Antibody Fv variants against aq_1176 from Aquifex aeolicus

Target, the uncharacterized protein aq_1176: MATKAIPKEQWEKYFDNLSKNLPAVEVQLEVVDKEIGDQVEVEYSPLLGLSYDPKDDVFEIQFRETHDHLIYHPKEIYVEEEDGKITTIEVVDKEGTRYILRIKPAIPLPE

Starting Fv: VH: QITLKESGPTLVKPTQTLTLTCTFSGFSSSGSIKGVSWIRQPPGKALEWLALIDSDDDKYNNPSLKSRLTVTKDTSKNQVVLTMTNMDPVDTATYYCARIYGFRALAYWGQGTLVTVSS VL: DIQMTQSPSSLSTSVGDRVTITCRASQGIKTALAWYQQKPGKAPKLLIYEVSSLQSGVASRFSGSGSGTDFTFTISSLQPEDVATYFCQQGRSDPYTFGQGTKLEIK

This is the structural model for those sequences.
Amino acid sequence: MATKAIPKEQWEKYFDNLSKNLPAVEVQLEVVDKEIGDQVEVEYSPLLGLSYDPKDDVFEIQFRETHDHLIYHPKEIYVEEEDGKITTIEVVDKEGTRYILRIKPAIPLPE
Amino acid sequence: QITLKESGPTLVKPTQTLTLTCTFSGFSSSGSIKGVSWIRQPPGKALEWLALIDSDDDKYNNPSLKSRLTVTKDTSKNQVVLTMTNMDPVDTATYYCARIYGFRALAYWGQGTLVTVSS
Amino acid sequence: DIQMTQSPSSLSTSVGDRVTITCRASQGIKTALAWYQQKPGKAPKLLIYEVSSLQSGVASRFSGSGSGTDFTFTISSLQPEDVATYFCQQGRSDPYTFGQGTKLEIK
């Protein structure tokens, strides 16, 4: 298991590439914050895509069967890898809230 | 426990400058002031968002009031200060400070302070 | 500015009834919607953020749904302590704007 911080200048391309060849996967979204509590916002659901919009400074999680989720002003993004595949993505916004995306099954790294 | 409390004058004359202070405690992060927003509510009317200063000290003001508003932090005192120039009787309202999160909701509010603008 | 329009403006119903309040945005806000409860003389209390996420300590009888421009707030079984005014708020773009409120009363 390895955790990599993705540099902000790479986010748009990284997640566009990741989503371009996205296999059929489900993602669980958990929101973790010491002030507002820990909560699973989305139980494992089919993922359509992940994107970062640098113009609006927003990380977007697109689901097939429920509404999309927006993370405003992301500050840090970490990718957890196991056997060369991505198992978890963690986004931390500038206010310190953590958004944990658990991916099932694990997906290939972007090219 | 997160708390916020507004302080400042309750009566201001037209054309004067209002200065309100938000004192806070219980934020989970050490050493810095997290995002705080100012909101007002005229008697019997809807809430109006005024200004925001976030954890990175980026500032956002309601465009309709932009030149009248200044928001600053004093980290040593755990305070955020709102300054509003050229007060008018229509600015009579209860003023709140609140903790704002990246998802743009206001989870913890002060009790509010009524500011009356009158001769 | 994005205008938030609530319906109804007031509602009177009985303990145990299901309550539904709607909120419409003048333009798309995706999922940047919150709901607040305000009792007389008190500050608003956050109930729901991001359309459907319950704030810590909020009873499970409160729920929210919707996306884009049309949003719904529901109390599954009204309790006496739920008498209040309820507001929606958009957080998509500044200025962040609030609905005019829905006053909820018990018959």
């Amino acid at each position: 298991m390895a955790t990599k911080a993705i540099p902000k200048e790479q986010w748009e391309k990284y997640f566009d590439n990741l989503s371009k060849n996205l296999p059929a996967v489900e993602v669980q979204l958990e929101v973790v914050d010491k002030e507002i509590g820990d909560q699973v916002e989305v139980e494992y659901s089919p993922l359509l895509g992940l994107s970062y919009d640098p113009k609006d400074d927003v990380f977007e999680i697109q689901f097939r069967e429920t509404h999309d989720h927006l993370i405003y002003h992301p500050k840090e993004i970490y990718v957890e890898e196991e056997d060369g595949k991505i198992t978890t993505i963690e986004v931390v916004d500038k206010e310190g809230t953590r958004y944990i995306l658990r991916i099932k099954p694990a997906i290939p790294l972007p090219e | 426990q997160i708390t916020l409390k507004e302080s400042g004058p309750t009566l201001v004359k037209p054309t004067q400058t209002l200065t309100l202070t938000c004192t806070f405690s219980g934020f989970s992060s050490s050493g810095s002031i997290k995002g705080v927003s100012w909101i007002r509510q005229p008697p019997g009317k809807a809430l109006e968002w005024l200004a925001l200063i976030d954890s990175d000290d980026d500032k956002y003001n309601n465009p309709s009031l932009k030149s009248r508003l200044t928001v600053t932090k004093d980290t040593s005192k755990n305070q955020v200060v709102l300054t509003m120039t050229n007060m008018d009787p229509v600015d009579t309202a209860t003023y709140y400070c609140a903790r704002i999160y990246g998802f743009r909701a206001l989870a913890y509010w002060g009790q509010g302070t009524l500011v009356t603008v009158s001769s | 500015d994005i205008q938030m329009t609530q319906s109804p403006s007031s509602l009177s119903t009985s303990v145990g009834d299901r309550v539904t309040i709607t909120c419409r945005a003048s333009q798309g806000i995706k999922t940047a919607l919150a709901w607040y409860q305000q009792k007389p003389g008190k500050a608003p209390k956050l109930l729901i953020y991001e359309v459907s996420s319950l704030q810590s300590g909020v009873a499970s009888r409160f729920s929210g749904s919707g996306s884009g421009t049309d949003f719904t707030f529901t109390i599954s079984s009204l309790q006496p302590e739920d008498v209040a005014t309820y507001f929606c708020q958009q957080g998509r773009s500044d200025p962040y704007t609030f609905g005019q409120g829905t006053k909820l009363e018990i018959k």

The site on the target combined hydrophobic strand residues (V31, I36, L70, Y72, Y99) with acidic groups (D33, E35, E41, D56, E60, E95) and the lysines K75 and K94. Residues are numbered sequentially along each chain, not by an antibody scheme. All structures and binding effects here were computed, and none was measured. Each step was made on the best design so far and compared with it.

1. Heavy-chain G35A + G102P replaced two glycines. The first, in CDR-H1, hydrogen-bonded through its backbone to target E95, while the second, in CDR-H3, only grazed the target. Predicted affinity increased greatly, and both replacements were carried forward. A35 kept the bond, and P102 settled against target V31, I36 and Y99. Proline plausibly covered this hydrophobic patch while stiffening the loop, though its share was not isolated.

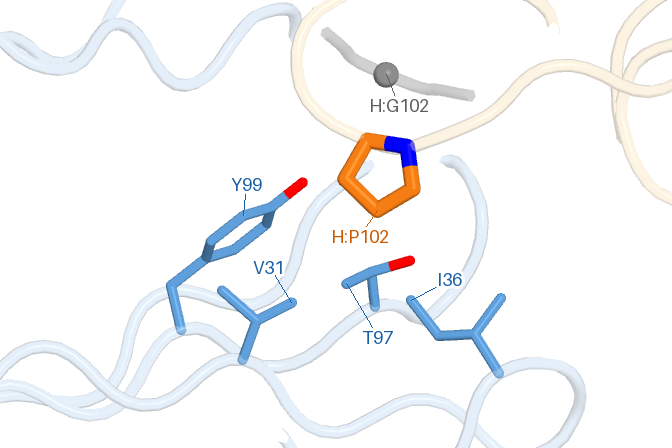
Heavy-chain G102P near target V31, I36, T97 and Y99, with the old residue overlaid on the new pose in gray, the new one in orange and the target's residues in blue. Here and below, any dashes link polar atoms that lie close in one sampled model; a bond that most other predictions lack is treated as absent in the text.

2. In heavy-chain A35K + light-chain A32V, the first alanine had a backbone bond to target E95, and the second, in CDR-L1, brushed target Y72. The pair came out slightly ahead in the prediction and was kept. K35 added packing on target E95 and V32 on target Y72, so either larger side chain may have helped.

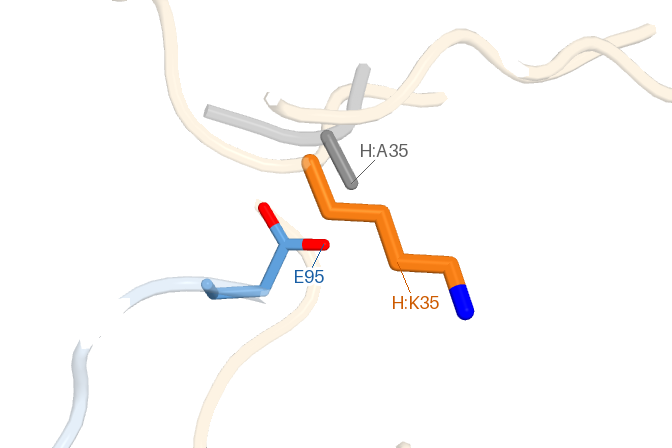
Heavy-chain A35K beside target E95.

3. Heavy-chain S30P + Y101G changed a CDR-H1 serine with no steady contact and a CDR-H3 tyrosine lying against target V31, D33 and I36. The modelled interaction got weaker, and the pair was dropped. P30 found no partner, and G101 scarcely reached target I36. Lost packing or a looser loop could have been responsible.

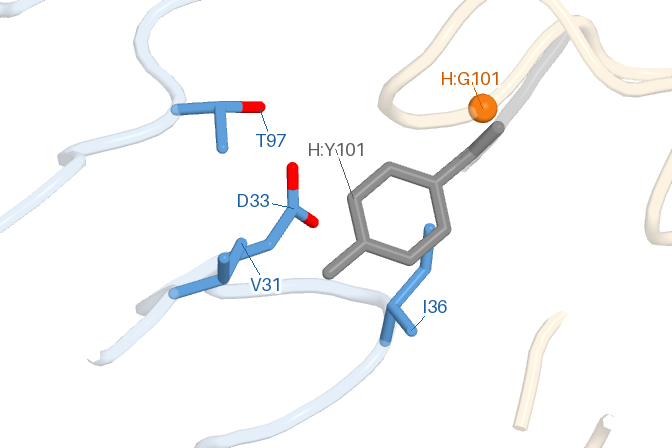
Heavy-chain Y101G near target V31, D33 and I36.

4. Next came heavy-chain K35A + heavy-chain A107I + light-chain T31S. The lysine contacted target E95, the CDR-H3 alanine had no steady partner, and the CDR-L1 threonine skimmed target D68 and L70. Predicted affinity was higher, and this became the best design so far. S31 packed against target H67 and bonded to the backbone of target D68, perhaps fitting more easily without the methyl group. A35 held the same contacts as lysine, suggesting that the charge was dispensable, while I107 made no steady contact.

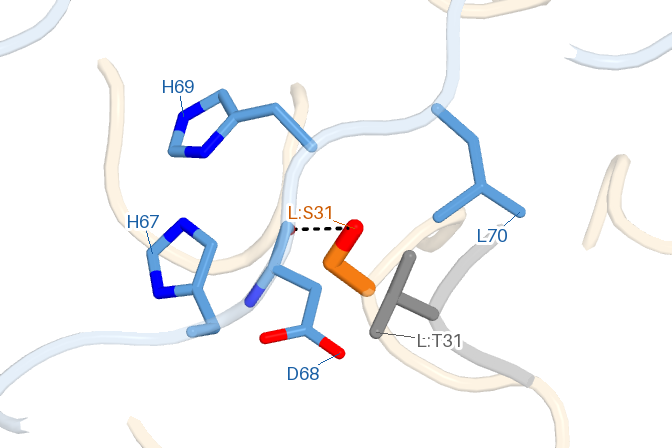
Light-chain T31S beside target H67, D68, H69 and L70.

5. Heavy-chain S28P + heavy-chain Y101A + light-chain G91S altered an unengaged CDR-H1 serine, the tyrosine on target I36, and a CDR-L3 glycine grazing target Y72. Predicted affinity was essentially unchanged, and the set was not kept. All three new residues touched the target only faintly, so the tyrosine ring appeared not to be essential.

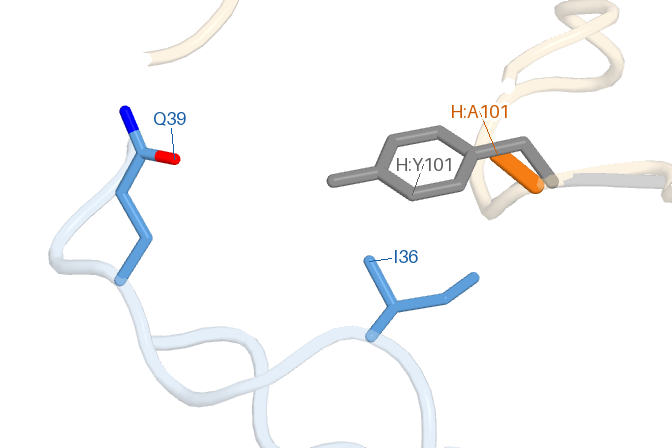
Heavy-chain Y101A near target I36 and Q39.

6. Heavy-chain F27Q + heavy-chain Y108F + light-chain R92S changed two aromatics that brushed target E35, and a CDR-L3 arginine that formed a salt bridge with target D56, lay on L70 and hydrogen-bonded to Y72. The set was computed to be unfavorable. Q27 bonded to the backbone of target K34, but S92 retained only a faint touch on target Y72. Losing the arginine's charge and reach was the likeliest cost.

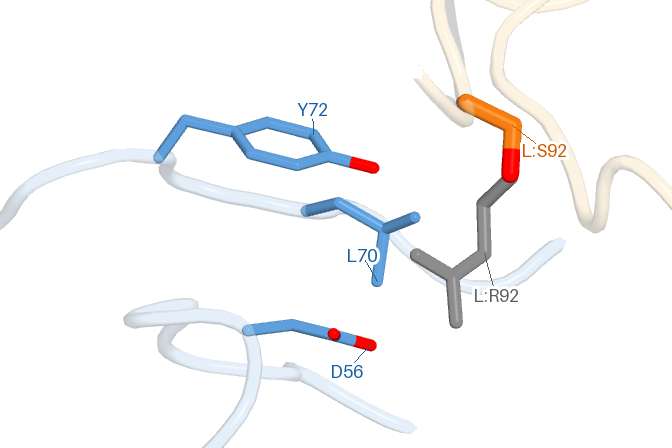
Light-chain R92S with target D56, L70 and Y72.

7. Light-chain V32A + G91Q shortened the valine resting on target L70 and enlarged the glycine near target Y72. Predicted affinity decreased sharply. Q91 gained a backbone bond to target Y72, but A32 hardly reached target L70. Lost hydrophobic packing, crowding by glutamine, or both may have outweighed the new bond.

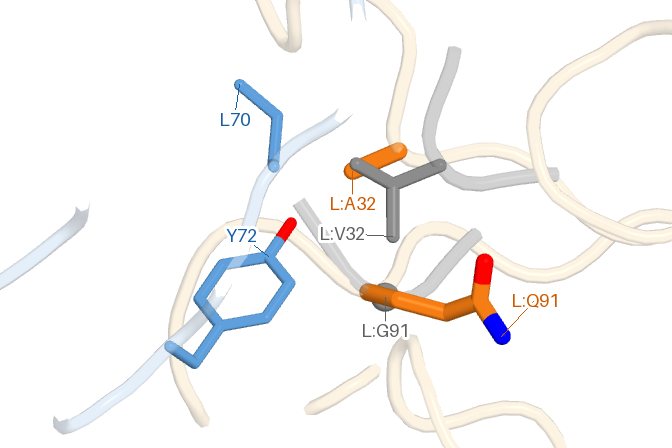
Light-chain V32A + G91Q beside target L70 and Y72.

8. In heavy-chain F27Q + light-chain Y49E, the phenylalanine grazed target E35 and the framework tyrosine hydrogen-bonded to target Q39 and E41. The prediction came out about level, and neither replacement was adopted. Q27 had no steady contact, and E49 put a negative charge near target E41. The contacts did not explain why this was tolerated.

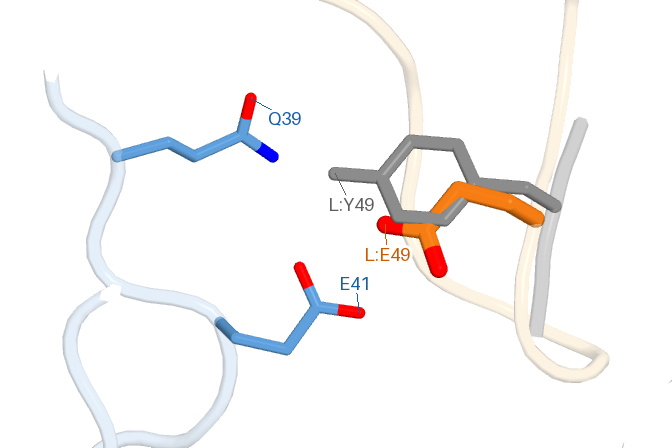
Light-chain Y49E near target Q39 and E41.

9. Heavy-chain R104K + light-chain V32L exchanged the CDR-H3 arginine on target Y72 and the valine on target L70 for close relatives. This variant came out behind in the prediction. K104 still lay on target Y72, and L32 reached both target L70 and Y72. These contacts offered no clear cause, though lysine lacks the flat guanidinium group that suits an aromatic ring.

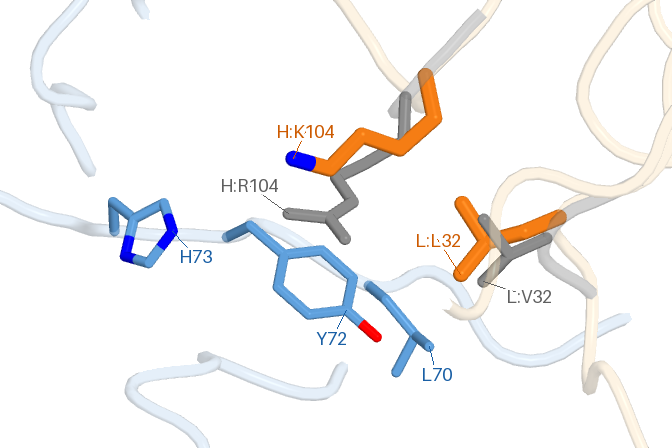
Light-chain V32L + heavy-chain R104K near target L70, Y72 and H73.

10. Heavy-chain K34Y + R104Y replaced a CDR-H1 lysine bonded to the backbone of target E95, along with the arginine on target Y72. The modelled interaction got much weaker. Y34 lay against target E35 without that bond, Y104 stayed on target Y72, and heavy-chain R99 lost its salt bridge to target E35. Removing two positive charges probably suited this acidic site poorly.

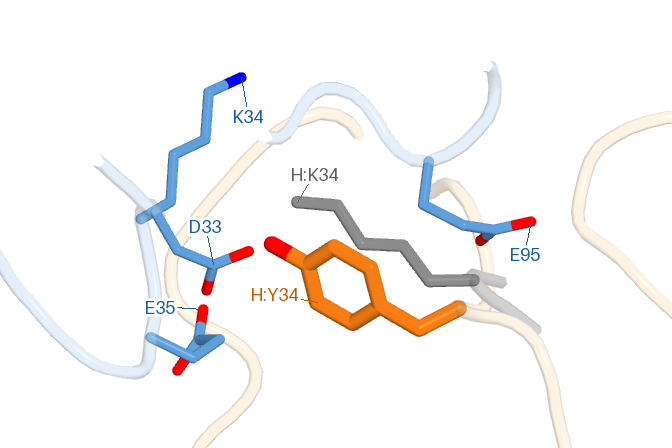
Heavy-chain K34Y among target D33, K34, E35 and E95.

11. Heavy-chain F103M + light-chain K30H involved a CDR-H3 phenylalanine nestled among target V31, E41, H69, L70 and Y99, and a CDR-L1 lysine that paired with target E60 and lay on L70. Predicted affinity was far lower. M103 kept only target V31, and H30 only target L70. Methionine apparently could not fill the ring's space, and the shorter, mostly neutral histidine made no salt bridge.

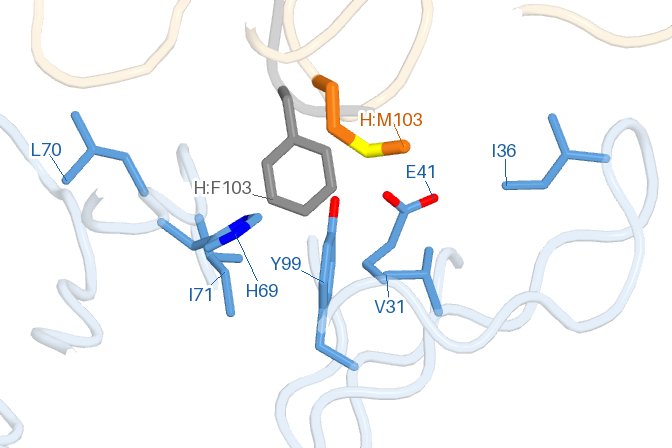
Heavy-chain F103M among target V31, E41, H69, L70 and Y99.

12. Heavy-chain F27Y + light-chain S53K changed the ring near target E35 and a CDR-L2 serine hydrogen-bonded to target E41. Predicted affinity hardly moved, so the best design so far stood. Y27 remained peripheral, while K53 lay along target Q39 and E41 and bonded to the backbone of target V40, possibly an even trade.

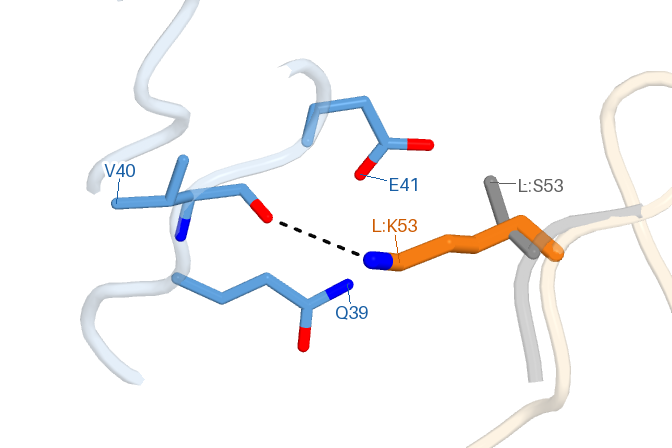
Light-chain S53K beside target Q39, V40 and E41.

13. Heavy-chain K34H + D56W + D58Q replaced the lysine bonded to target E95 and two CDR-H2 aspartates, paired with target K75 and K94 respectively. The combination was computed to be strongly unfavorable. H34 shifted to target E35, W56 lay against both target lysines and bonded to the backbone of target K94, and Q58 lost contact. The added packing seemingly could not make up for the lost charges.

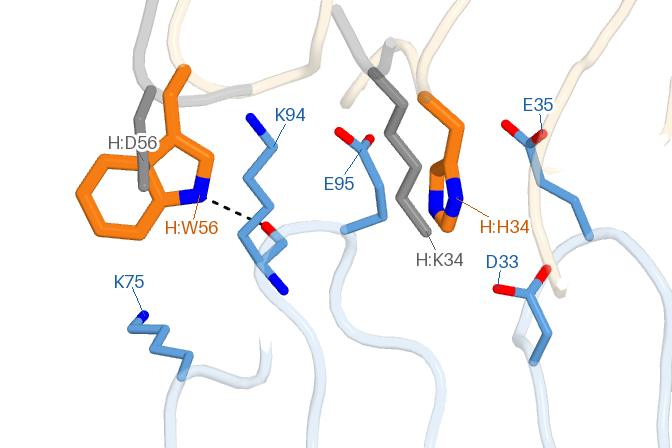
Heavy-chain K34H + D56W near target E35, K75, K94 and E95.

14. With heavy-chain R99H + F103I, the residues exchanged were a CDR-H3 arginine paired with target E35 and the phenylalanine spanning target V31, L70 and their neighbors. The design came out far behind in the prediction. H99 had no steady partner, and I103 held only target L70. As in step 11, a nonaromatic side chain covered less of the patch, although a lost salt bridge again could have shared the blame.

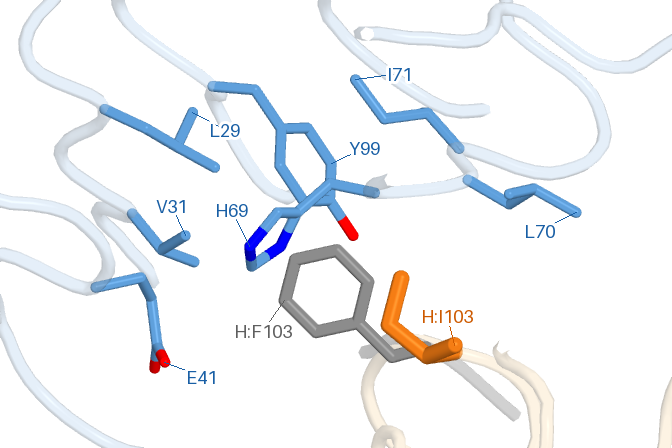
Heavy-chain F103I among target V31, E41, H69, L70 and Y99.

15. Heavy-chain K34H + light-chain R92N revisited the lysine at target E95 and the arginine spanning target D56, L70 and Y72. Predicted affinity decreased. Here H34 kept the bond to target E95 and added one to target E35, whereas N92 retained only a hydrogen bond to target Y72. That pointed to the missing arginine, in line with step 6.

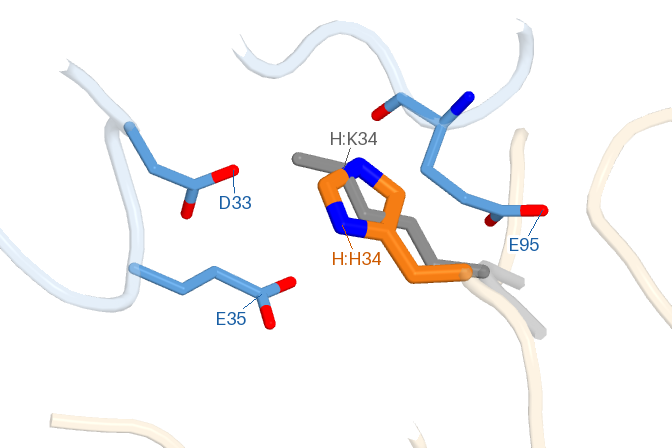
Heavy-chain K34H near target D33, E35 and E95.

16. Heavy-chain D54W + heavy-chain R104T + light-chain E50L changed a CDR-H2 aspartate paired with target K94, the arginine on target Y72, and a CDR-L2 glutamate touching target H67 and H69. A large decrease in predicted affinity followed. W54 traded the salt bridge for packing on target H73, K94 and E95, and T104 scarcely reached target Y72. Since L50 preserved its contacts, the heavy-chain replacements were the likelier causes.

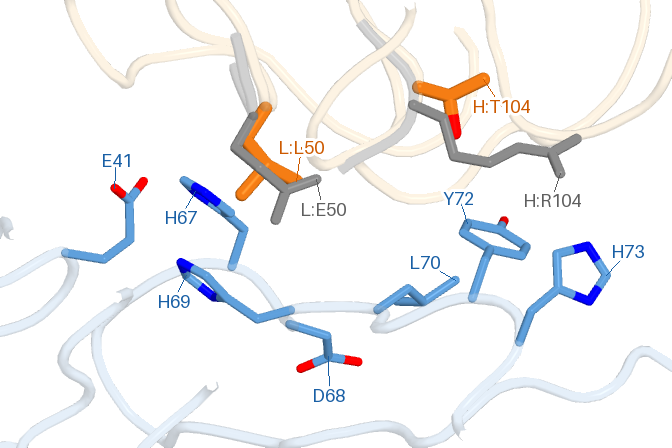
Light-chain E50L + heavy-chain R104T near target H67, H69 and Y72.

17. Heavy-chain D54Q + S55R altered the aspartate that paired with target K94 but sat near the like-charged target E95, and the adjacent serine hydrogen-bonded to that glutamate. The modelled interaction got slightly weaker. Q54 hydrogen-bonded to target K94, and R55 stayed bonded to target E95 without forming a salt bridge. Relief of repulsion may have partly offset the lost ion pair.

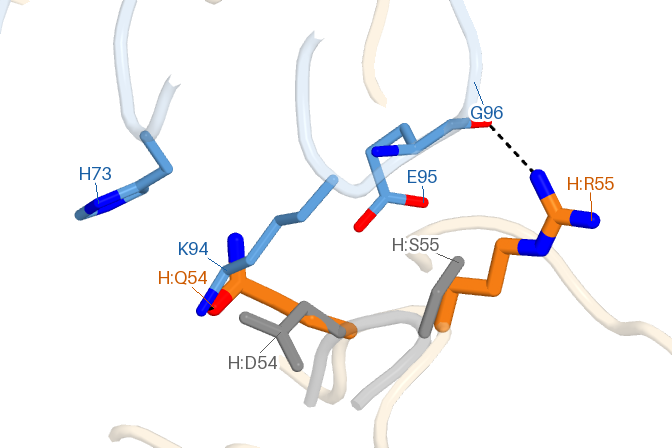
Heavy-chain D54Q + S55R beside target H73, K94 and E95.

18. In heavy-chain A35P + Y101G, the alanine had a backbone bond to target E95 and the tyrosine rested on target I36. Predicted affinity was lower. P35, lacking an amide hydrogen, kept the packing but lost the bond, and G101 made no steady contact. Because alanine was tolerated at heavy-chain 101 in step 5, any cost of glycine more likely came from flexibility.

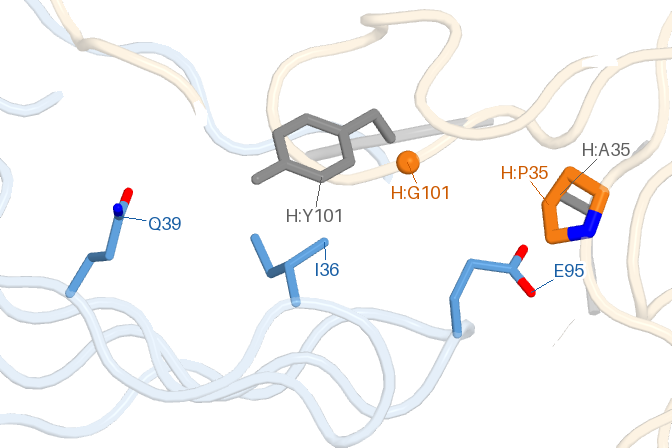
Heavy-chain A35P + Y101G near target I36, Q39 and E95.

19. Light-chain E50S + S53N replaced the glutamate at target H67 and H69 and the serine bonded to target E41. The pair was computed to be roughly neutral and was not kept. S50 hydrogen-bonded to target H67 and N53 to both histidines, suggesting that this polar region accepted alternative bonding patterns.

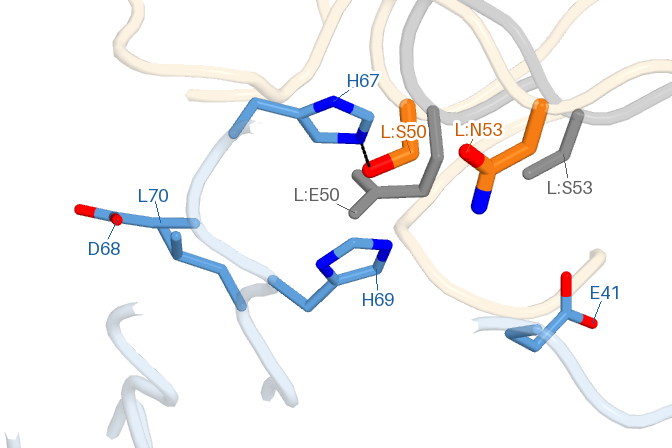
Light-chain E50S + S53N near target E41, H67 and H69.

The best design overall was the one from step 4: VH: QITLKESGPTLVKPTQTLTLTCTFSGFSSSGSIKAVSWIRQPPGKALEWLALIDSDDDKYNNPSLKSRLTVTKDTSKNQVVLTMTNMDPVDTATYYCARIYPFRALIYWGQGTLVTVSS VL: DIQMTQSPSSLSTSVGDRVTITCRASQGIKSVLAWYQQKPGKAPKLLIYEVSSLQSGVASRFSGSGSGTDFTFTISSLQPEDVATYFCQQGRSDPYTFGQGTKLEIK

It carried heavy-chain G35A + G102P + A107I and light-chain T31S + A32V. Its predicted affinity was far higher than that of the starting Fv, and its interface was modelled with confidence.

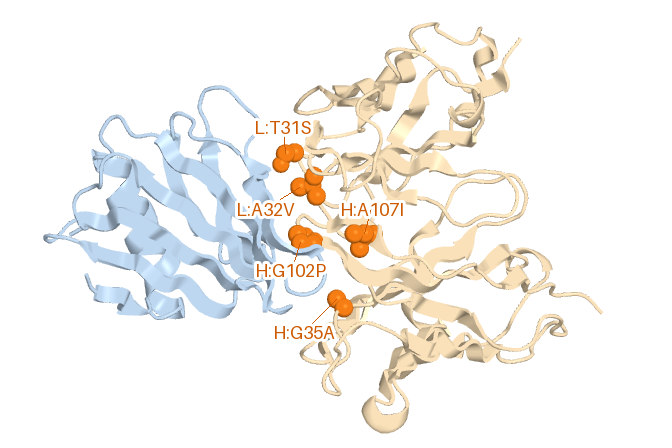
The final complex, with the target in pale blue, the binder in pale orange and side chains that differ from the start as orange spheres.

Since replacements always came in groups, the preferences of single positions remained inferences. On the target's hydrophobic strands, the predictions favored proline at heavy-chain 102 against target V31, I36 and Y99, followed by phenylalanine at 103 reaching across to target H69 and L70. They also favored arginine at heavy-chain 104 on target Y72, a medium-sized valine at light-chain 32 on target L70, and a small polar serine at light-chain 31.

Around this core, the predictions favored complementary charges: heavy-chain R99 for target E35, light-chain K30 for target E60, light-chain R92 for target D56, and heavy-chain D54, D56 and D58 for target K75 and K94. Heavy-chain K34, A35 and S55 held target E95 through hydrogen bonds.

Heavy-chain 27 and 28 and light-chain 49, 50 and 53 appeared to allow some variation. The changes to avoid, as predicted, were neutralizing the charged partners, swapping heavy-chain F103 for a nonaromatic side chain, and placing glycine at heavy-chain 101, proline at heavy-chain 35 or glutamine at light-chain 91.